The target is an addiction module antidote protein of the bacterial HigA family.

Target sequence: MAKFGEAALTRPGHPGPYIRAQVLDRFDLSVTDAAEAVGITRAAFSAFLNGRASLSADMALRIEKAFAISMAQLMHMQCDYDIAQAQAREGEISVPRFIPSQRPPNQPGLFEQKGDRK

Starting minibinder: MLSPRTRARLRAARLFFQLKRELARLSDAERREAYERLVESFSRESGVPEAELRRLVERVFEEIERERRRAA

This is the structural model for those sequences.
């Protein structure tokens, strides 16, 4: 099974769908009307609500002003989502490891002696 | 232009989350004690009838309890 698919299935949710459910669906508000309430275009708000656009601090503040939902809570949700997304891609990302007094670990046997390895 | 119905929905959404913020920090005993005061003060400030606010507060209690079960 693909490791990335499993990590994505367990990740924290994007704040957009949370706002869609908690505000729009709960109170029967259209995307157009809710976007007008927060002072942005429908297209921009829709992209956020569907999880296709990240939450900006500006957007979070607008939502707090319009609906009294904590901007800190929303930014925390976005951060947790971003961390989960990055963790799901861990196997695709390679960063060389450098130890200040040693060569990179991808060069085995270069400086490591049998008596020195532990 | 937002219709009167849309403006009422926006007001209800804002009040819901304002009430949730106030009530979530309280114990069950404190909520029971504060209930009538919160309904009265929010009705006065918003112009929303107390009966509507009582229904909104009940929805807030349900959400707070749902969140507790998810956290437990």
């Amino acid at each position: 099974m693909a490791k990335f698919g499993e990590a994505a299935l367990t990740r924290p949710g994007h704040p957009g769908p949370y706002i869609r459910a908690q505000v729009l669906d709960r109170f029967d508000l259209s995307v157009t009307d809710a976007a007008e309430a927060v002072g942005i275009t429908r297209a921009a708000f829709s992209a956020f609500l569907n999880g296709r656009a990240s939450l900006s601090a500006d957007m979070a503040l607008r939502i707090e002003k319009a609906f009294a939902i904590s901007m800190a809570q929303l930014m925390h949700m976005q951060c947790d989502y971003d961390i989960a997304q990055a963790q799901a891609r861990e196997g695709e990302i390679s960063v060389p490891r450098f130890i200040p007094s040693q060569r990179p670990p991808n060069q085995p046997g270069l400086f490591e002696q049998k008596g020195d390895r532990k | 232009m937002l219709s009167p119905r849309t403006r009422a929905r926006l007001r209800a959404a804002r009040l819901f989350f304002q009430l949730k913020r106030e009530l979530a920090r309280l114990s069950d005993a404190e909520r029971r004690e504060a209930y009538e005061r919160l309904v009265e003060s929010f009705s006065r400030e918003s112009g929303v009838p107390e009966a509507e606010l009582r229904r909104l507060v009940e929805r807030v209690f349900e959400e707070i309890e749902r969140e507790r079960r998810r956290a437990a």

All structures and binding effects described here are computed predictions rather than measurements.

## F16Y

The binder's Phe16, in helix 1, rests against target Arg26 and Phe27. What happens when F16Y adds a hydroxyl to its ring?

Predicted affinity is lower than for the starting design, which remains the baseline. Tyr16 keeps both contacts and hydrogen-bonds to Arg26, but binder Ala13 loses target Phe67, and binder Arg59 loses Phe27. Accommodating the hydroxyl may disturb the neighbouring packing.

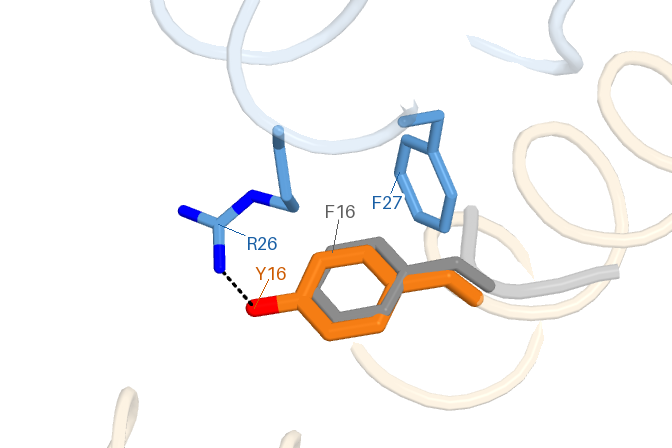
F16Y beside target Arg26 and Phe27, with the old side chain gray, the new one orange and target residues blue. Dashes in these pictures mark polar contacts in a single prediction; the text follows the consensus of the predictions, so the two can differ.

## F16L

Can leucine, in F16L, take over the ring's contacts with target Arg26 and Phe27?

The mutant has far lower predicted affinity and no reliable bound pose. Leucine is hydrophobic too, so the position may need phenylalanine's size or flat face.

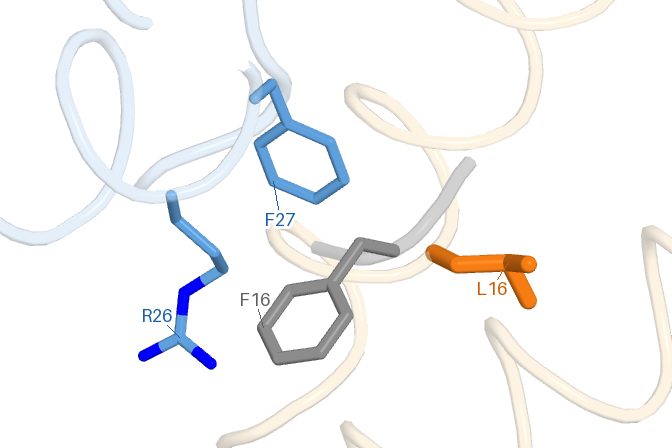
F16L overlaid on the baseline pose, with target Arg26 and Phe27.

## L56D

Binder Leu56 reaches target Phe27 from helix 3. How does L56D, which puts a negative charge there, fare?

Predicted affinity comes out much lower. Asp56 makes no lasting target contact, binder Arg59 slips off Phe27, and binder Arg9 loses its hydrogen bond to the target's Asp28 backbone. A short carboxylate is probably poor cover for an aromatic ring.

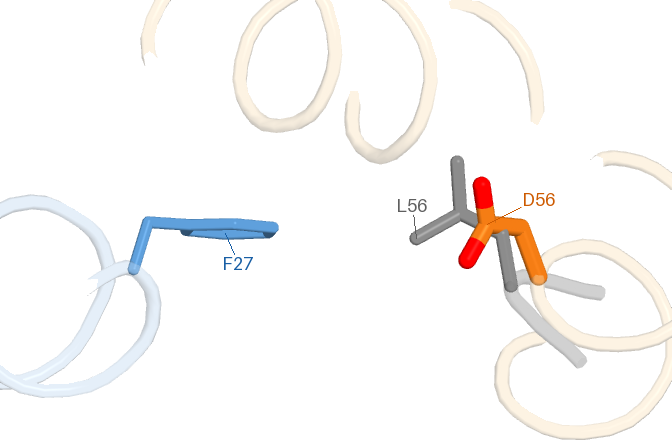
L56D next to target Phe27.

## R21V and E63W

Binder Arg21 hydrogen-bonds to the backbone of target Ala68, and binder Glu63 forms a salt bridge with target Arg26. What if R21V and E63W make both hydrophobic?

The pair gives far lower predicted affinity. Val21 has no steady partner and Trp63 only grazes Arg26, though binder Met1 gains a backbone hydrogen bond to target Glu36. The lost polar links or tryptophan's bulk could be responsible.

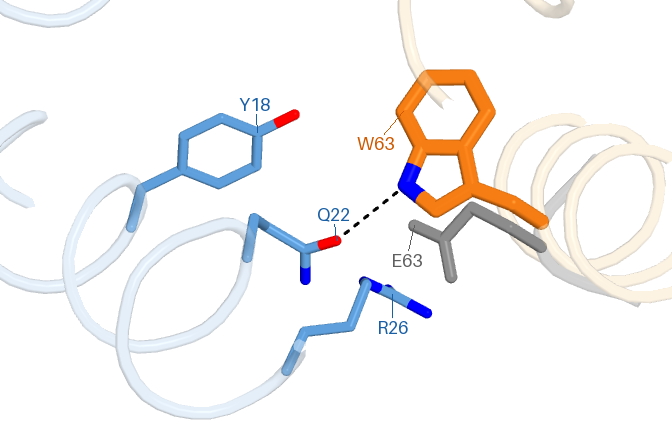
E63W among target Tyr18, Gln22 and Arg26.

## M1K and E63K

Binder Met1 just brushes target Glu36, while Glu63 pairs with target Arg26. What do two lysines, M1K and E63K, do?

Predicted affinity is about the same, and the baseline stays. Lys1 remains marginal, Lys63 has no stable contact, and binder Arg9 loses its salt bridge to target Asp28. New packing may offset the losses: binder Val60 meets target Arg26 and Phe27, and binder Arg14 meets target Ala66.

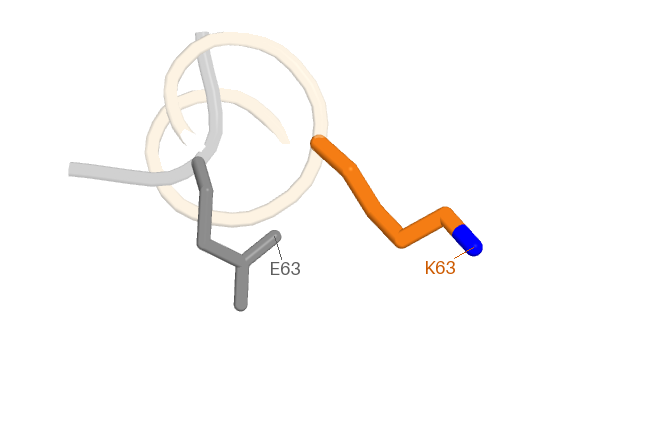
E63K, with the baseline binder overlaid on the mutant's pose.

## L10F and A13S

In helix 1, binder Leu10 lies against target Leu29, Ala37 and Phe67, and Ala13 against target Phe27 and Phe67. How does this patch respond to L10F with A13S?

The mutant's predicted affinity is lower. Phe10 adds contacts with target Asp33 and Ala34, but Ser13 loses Phe67. The larger ring may shift the helix, or serine's hydroxyl may suit its nonpolar surroundings poorly; neither swap is tested alone.

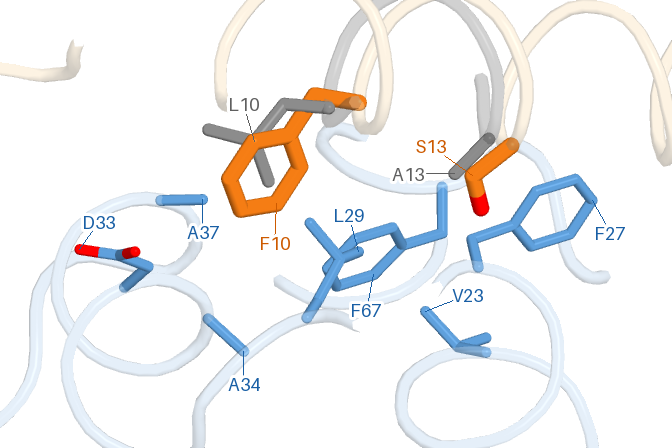
L10F and A13S with target Val23, Phe27, Leu29, Asp33, Ala34, Ala37 and Phe67.

## F17M and R59F

Binder Phe17 contacts target Gln22, Val23, Ala68 and Ile69. Binder Arg59 leans on target Phe27 and hydrogen-bonds to the backbone of target Arg26, despite their like charges. What comes of combining F17M and R59F?

Much lower predicted affinity follows. Met17 retains only Ile69, and Phe59 makes no consistent contact. Both sites lose interactions, so the cost cannot be assigned to either.

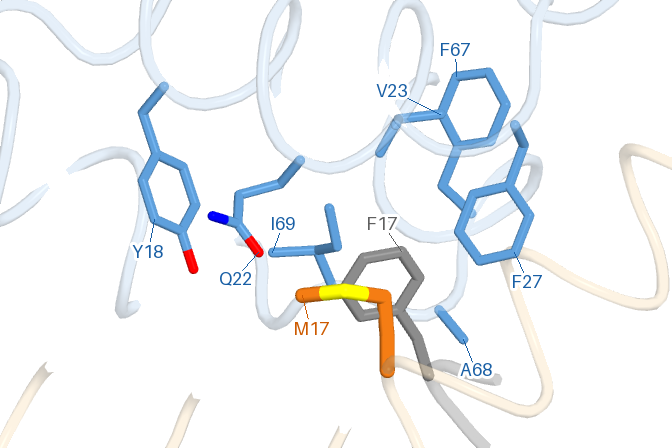
F17M with nearby target residues, including Gln22, Val23, Ala68 and Ile69.

## R9I and F17I

Binder Arg9 holds target Asp28 by a salt bridge and a backbone hydrogen bond, and also touches target Leu29. What if R9I is joined by F17I, replacing the ring beside target Val23 and Ile69?

Predicted affinity is far lower, and the complex cannot be placed with confidence. Isoleucine cannot reproduce arginine's polar links, and its branching near the backbone might sit awkwardly at either helical position.

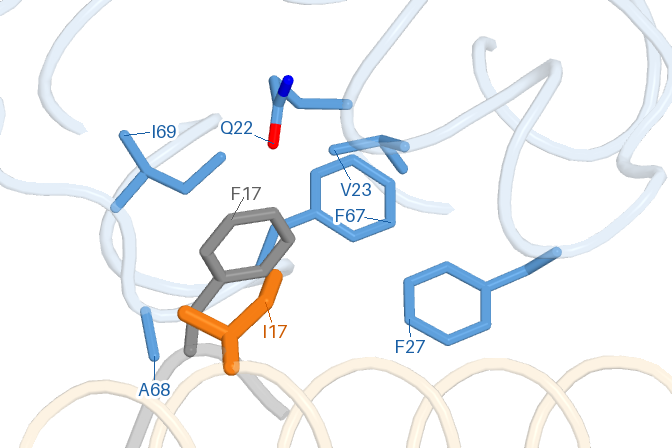
F17I with target Gln22, Val23, Phe27, Phe67, Ala68 and Ile69.

## Q18H

Binder Gln18 makes only glancing contact with target Ala68. Does Q18H make a difference?

It does: predicted affinity is lower. His18 touches Ala68 just as lightly, so the contacts do not explain the result.

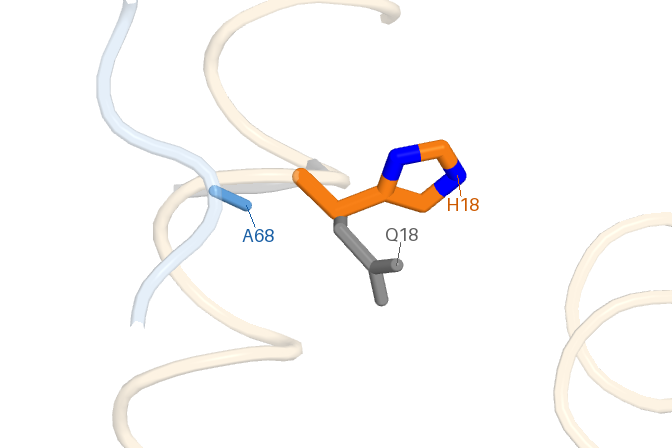
Q18H beside target Ala68.

## R59D

Binder Arg59 touches target Phe27 and bonds to the backbone of target Arg26, close to its positive charge. What does reversing the binder's charge with R59D do?

Predicted affinity is essentially unchanged, and the swap is not kept. Asp59 only skims Arg26. Relief from repulsion may balance the lost contacts, or those contacts may contribute little.

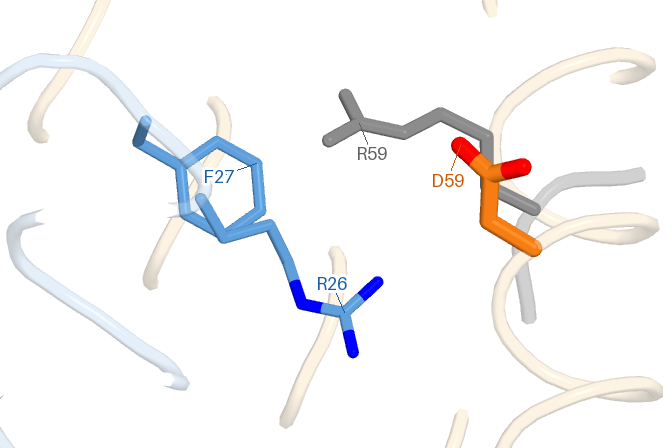
R59D near target Arg26 and Phe27.

## L10M

Can methionine, in L10M, fill binder Leu10's place against target Leu29, Ala37 and Phe67?

Predicted affinity holds roughly level, so the baseline keeps leucine. Met10 meets the same partners, and binder Arg14 gains contact with target Ala66. A flexible hydrophobic chain of similar size seems to serve equally well.

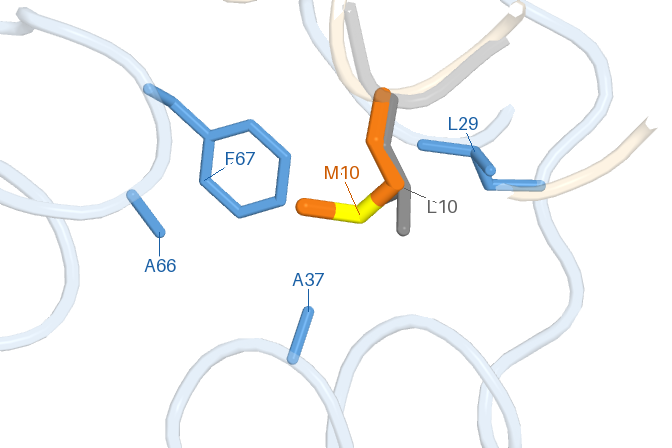
L10M with target Leu29, Ala37, Ala66 and Phe67.

## F16Q and F17Q

Binder Phe16 covers target Arg26 and Phe27, while Phe17 meets target Gln22, Val23, Ala68 and Ile69. What happens when F16Q and F17Q turn both rings into amides?

The result is far lower predicted affinity, without a trustworthy pose. Given F16L, losing the ring at position 16 could be enough, which leaves the effect of Gln17 unknown.

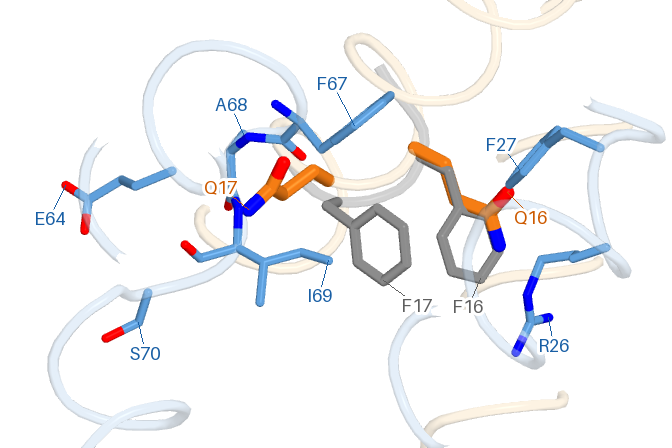
F16Q and F17Q overlaid on the baseline pose, with target residues including Arg26, Phe27, Ala68 and Ile69.

## F16V and E63Y

Target Arg26 pairs with binder Glu63 and, along with target Phe27, supports binder Phe16. How do F16V and E63Y fare together?

Predicted affinity is again much lower, and no dependable binding arrangement emerges. Valine is probably too short to stand in for the ring, although Tyr63 may share the blame.

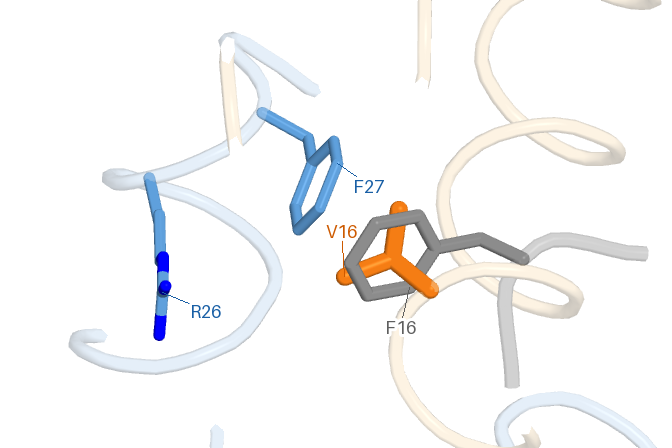
F16V beside target Arg26 and Phe27.

## A13W

The methyl group of binder Ala13 sits against target Phe27 and Phe67. What if A13W offers these rings an aromatic partner?

This mutant is far lower in predicted affinity, and its pose is uncertain. Alanine likely lets helix 1 approach closely, leaving too little room for tryptophan.

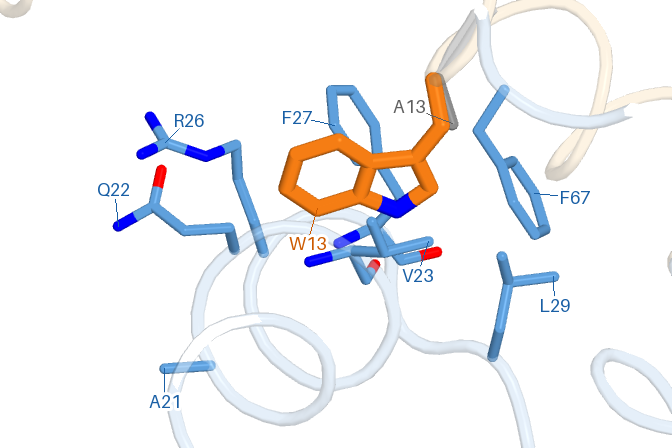
A13W overlaid on the baseline pose, with target residues including Val23, Phe27, Leu29 and Phe67.

## F17G and A24E

Binder Phe17 lies against target Gln22, Val23, Ala68 and Ile69, whereas binder Ala24 has no regular target contact. What is the effect of F17G with A24E?

Predicted affinity is higher, and both swaps enter the baseline. Gly17 merely brushes target Phe67 and Ala68, and Glu24 has no steady partner. Elsewhere, binder Glu63 gains a hydrogen bond to Gln22 and binder Met1 settles against target Glu36, while binder Arg21 loses its bond to Ala68 and Arg59 leaves target Phe27.

Removing the side chain may allow a reseating that methionine, isoleucine and glutamine would not. Those earlier swaps all had companions, however, and here Glu24 could also contribute.

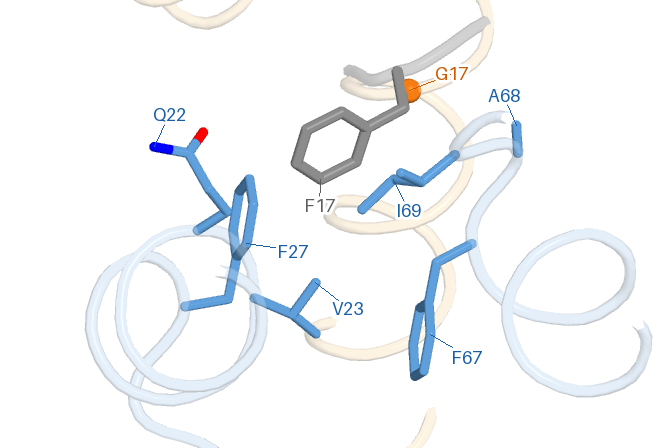
F17G with target Gln22, Val23, Phe27, Phe67, Ala68 and Ile69.

## E63N

In the new baseline, binder Glu63 touches and hydrogen-bonds to target Gln22 while keeping its salt bridge with target Arg26. What does the shorter, neutral side chain of E63N bring?

It brings higher predicted affinity, and the swap is kept. Asn63 preserves the Gln22 hydrogen bond and rests against Arg26. Binder Lys20 gains a hydrogen bond to target Tyr18, while Met1 loses its packing against target Glu36. A compact amide may fit this polar edge well enough to outweigh the salt bridge.

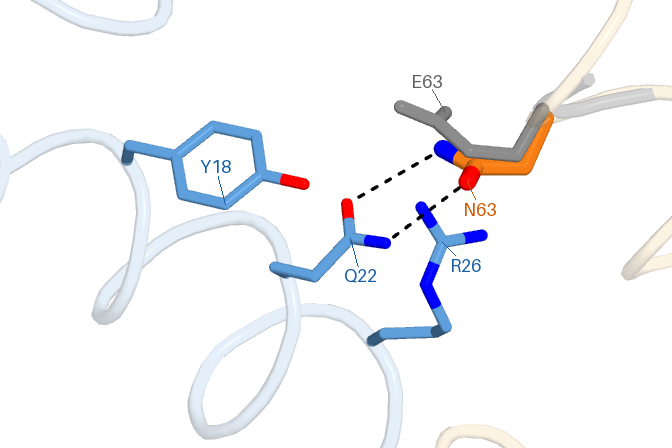
E63N among target Tyr18, Gln22 and Arg26.

## What the target wants

The design with the best predicted affinity carries F17G, A24E and E63N: MLSPRTRARLRAARLFGQLKRELERLSDAERREAYERLVESFSRESGVPEAELRRLVERVFENIERERRRAA

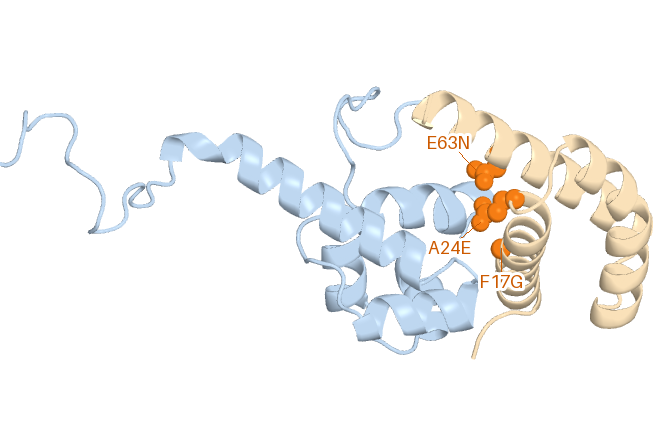
The final complex, with the target pale blue, the binder pale orange and side chains changed from the start as orange spheres.

The predictions favor a binder that fits nonpolar side chains around target Phe27, Leu29 and Phe67. That means phenylalanine at binder position 16, where even tyrosine fares worse, a small alanine at 13, leucine or methionine at 10, and a hydrophobic residue such as leucine at 56.

Polar contacts surround this core in the final model. Binder Thr6 bonds to target Asp33, Arg9 to target Asp28, Arg14 to the target's Lys65 backbone, Arg21 to target Glu64, and Lys20 and Glu67 to target Tyr18, though none is tested by a single swap. The predictions prefer glutamine to histidine at binder position 18 and tolerate aspartate at 59. They favor Gly17 together with Glu24, despite the packing given up, and in that setting a short, neutral Asn63.

The changes to avoid, by these predictions, are removing the ring at binder position 16, adding great bulk at 13 and placing a negative charge at 56.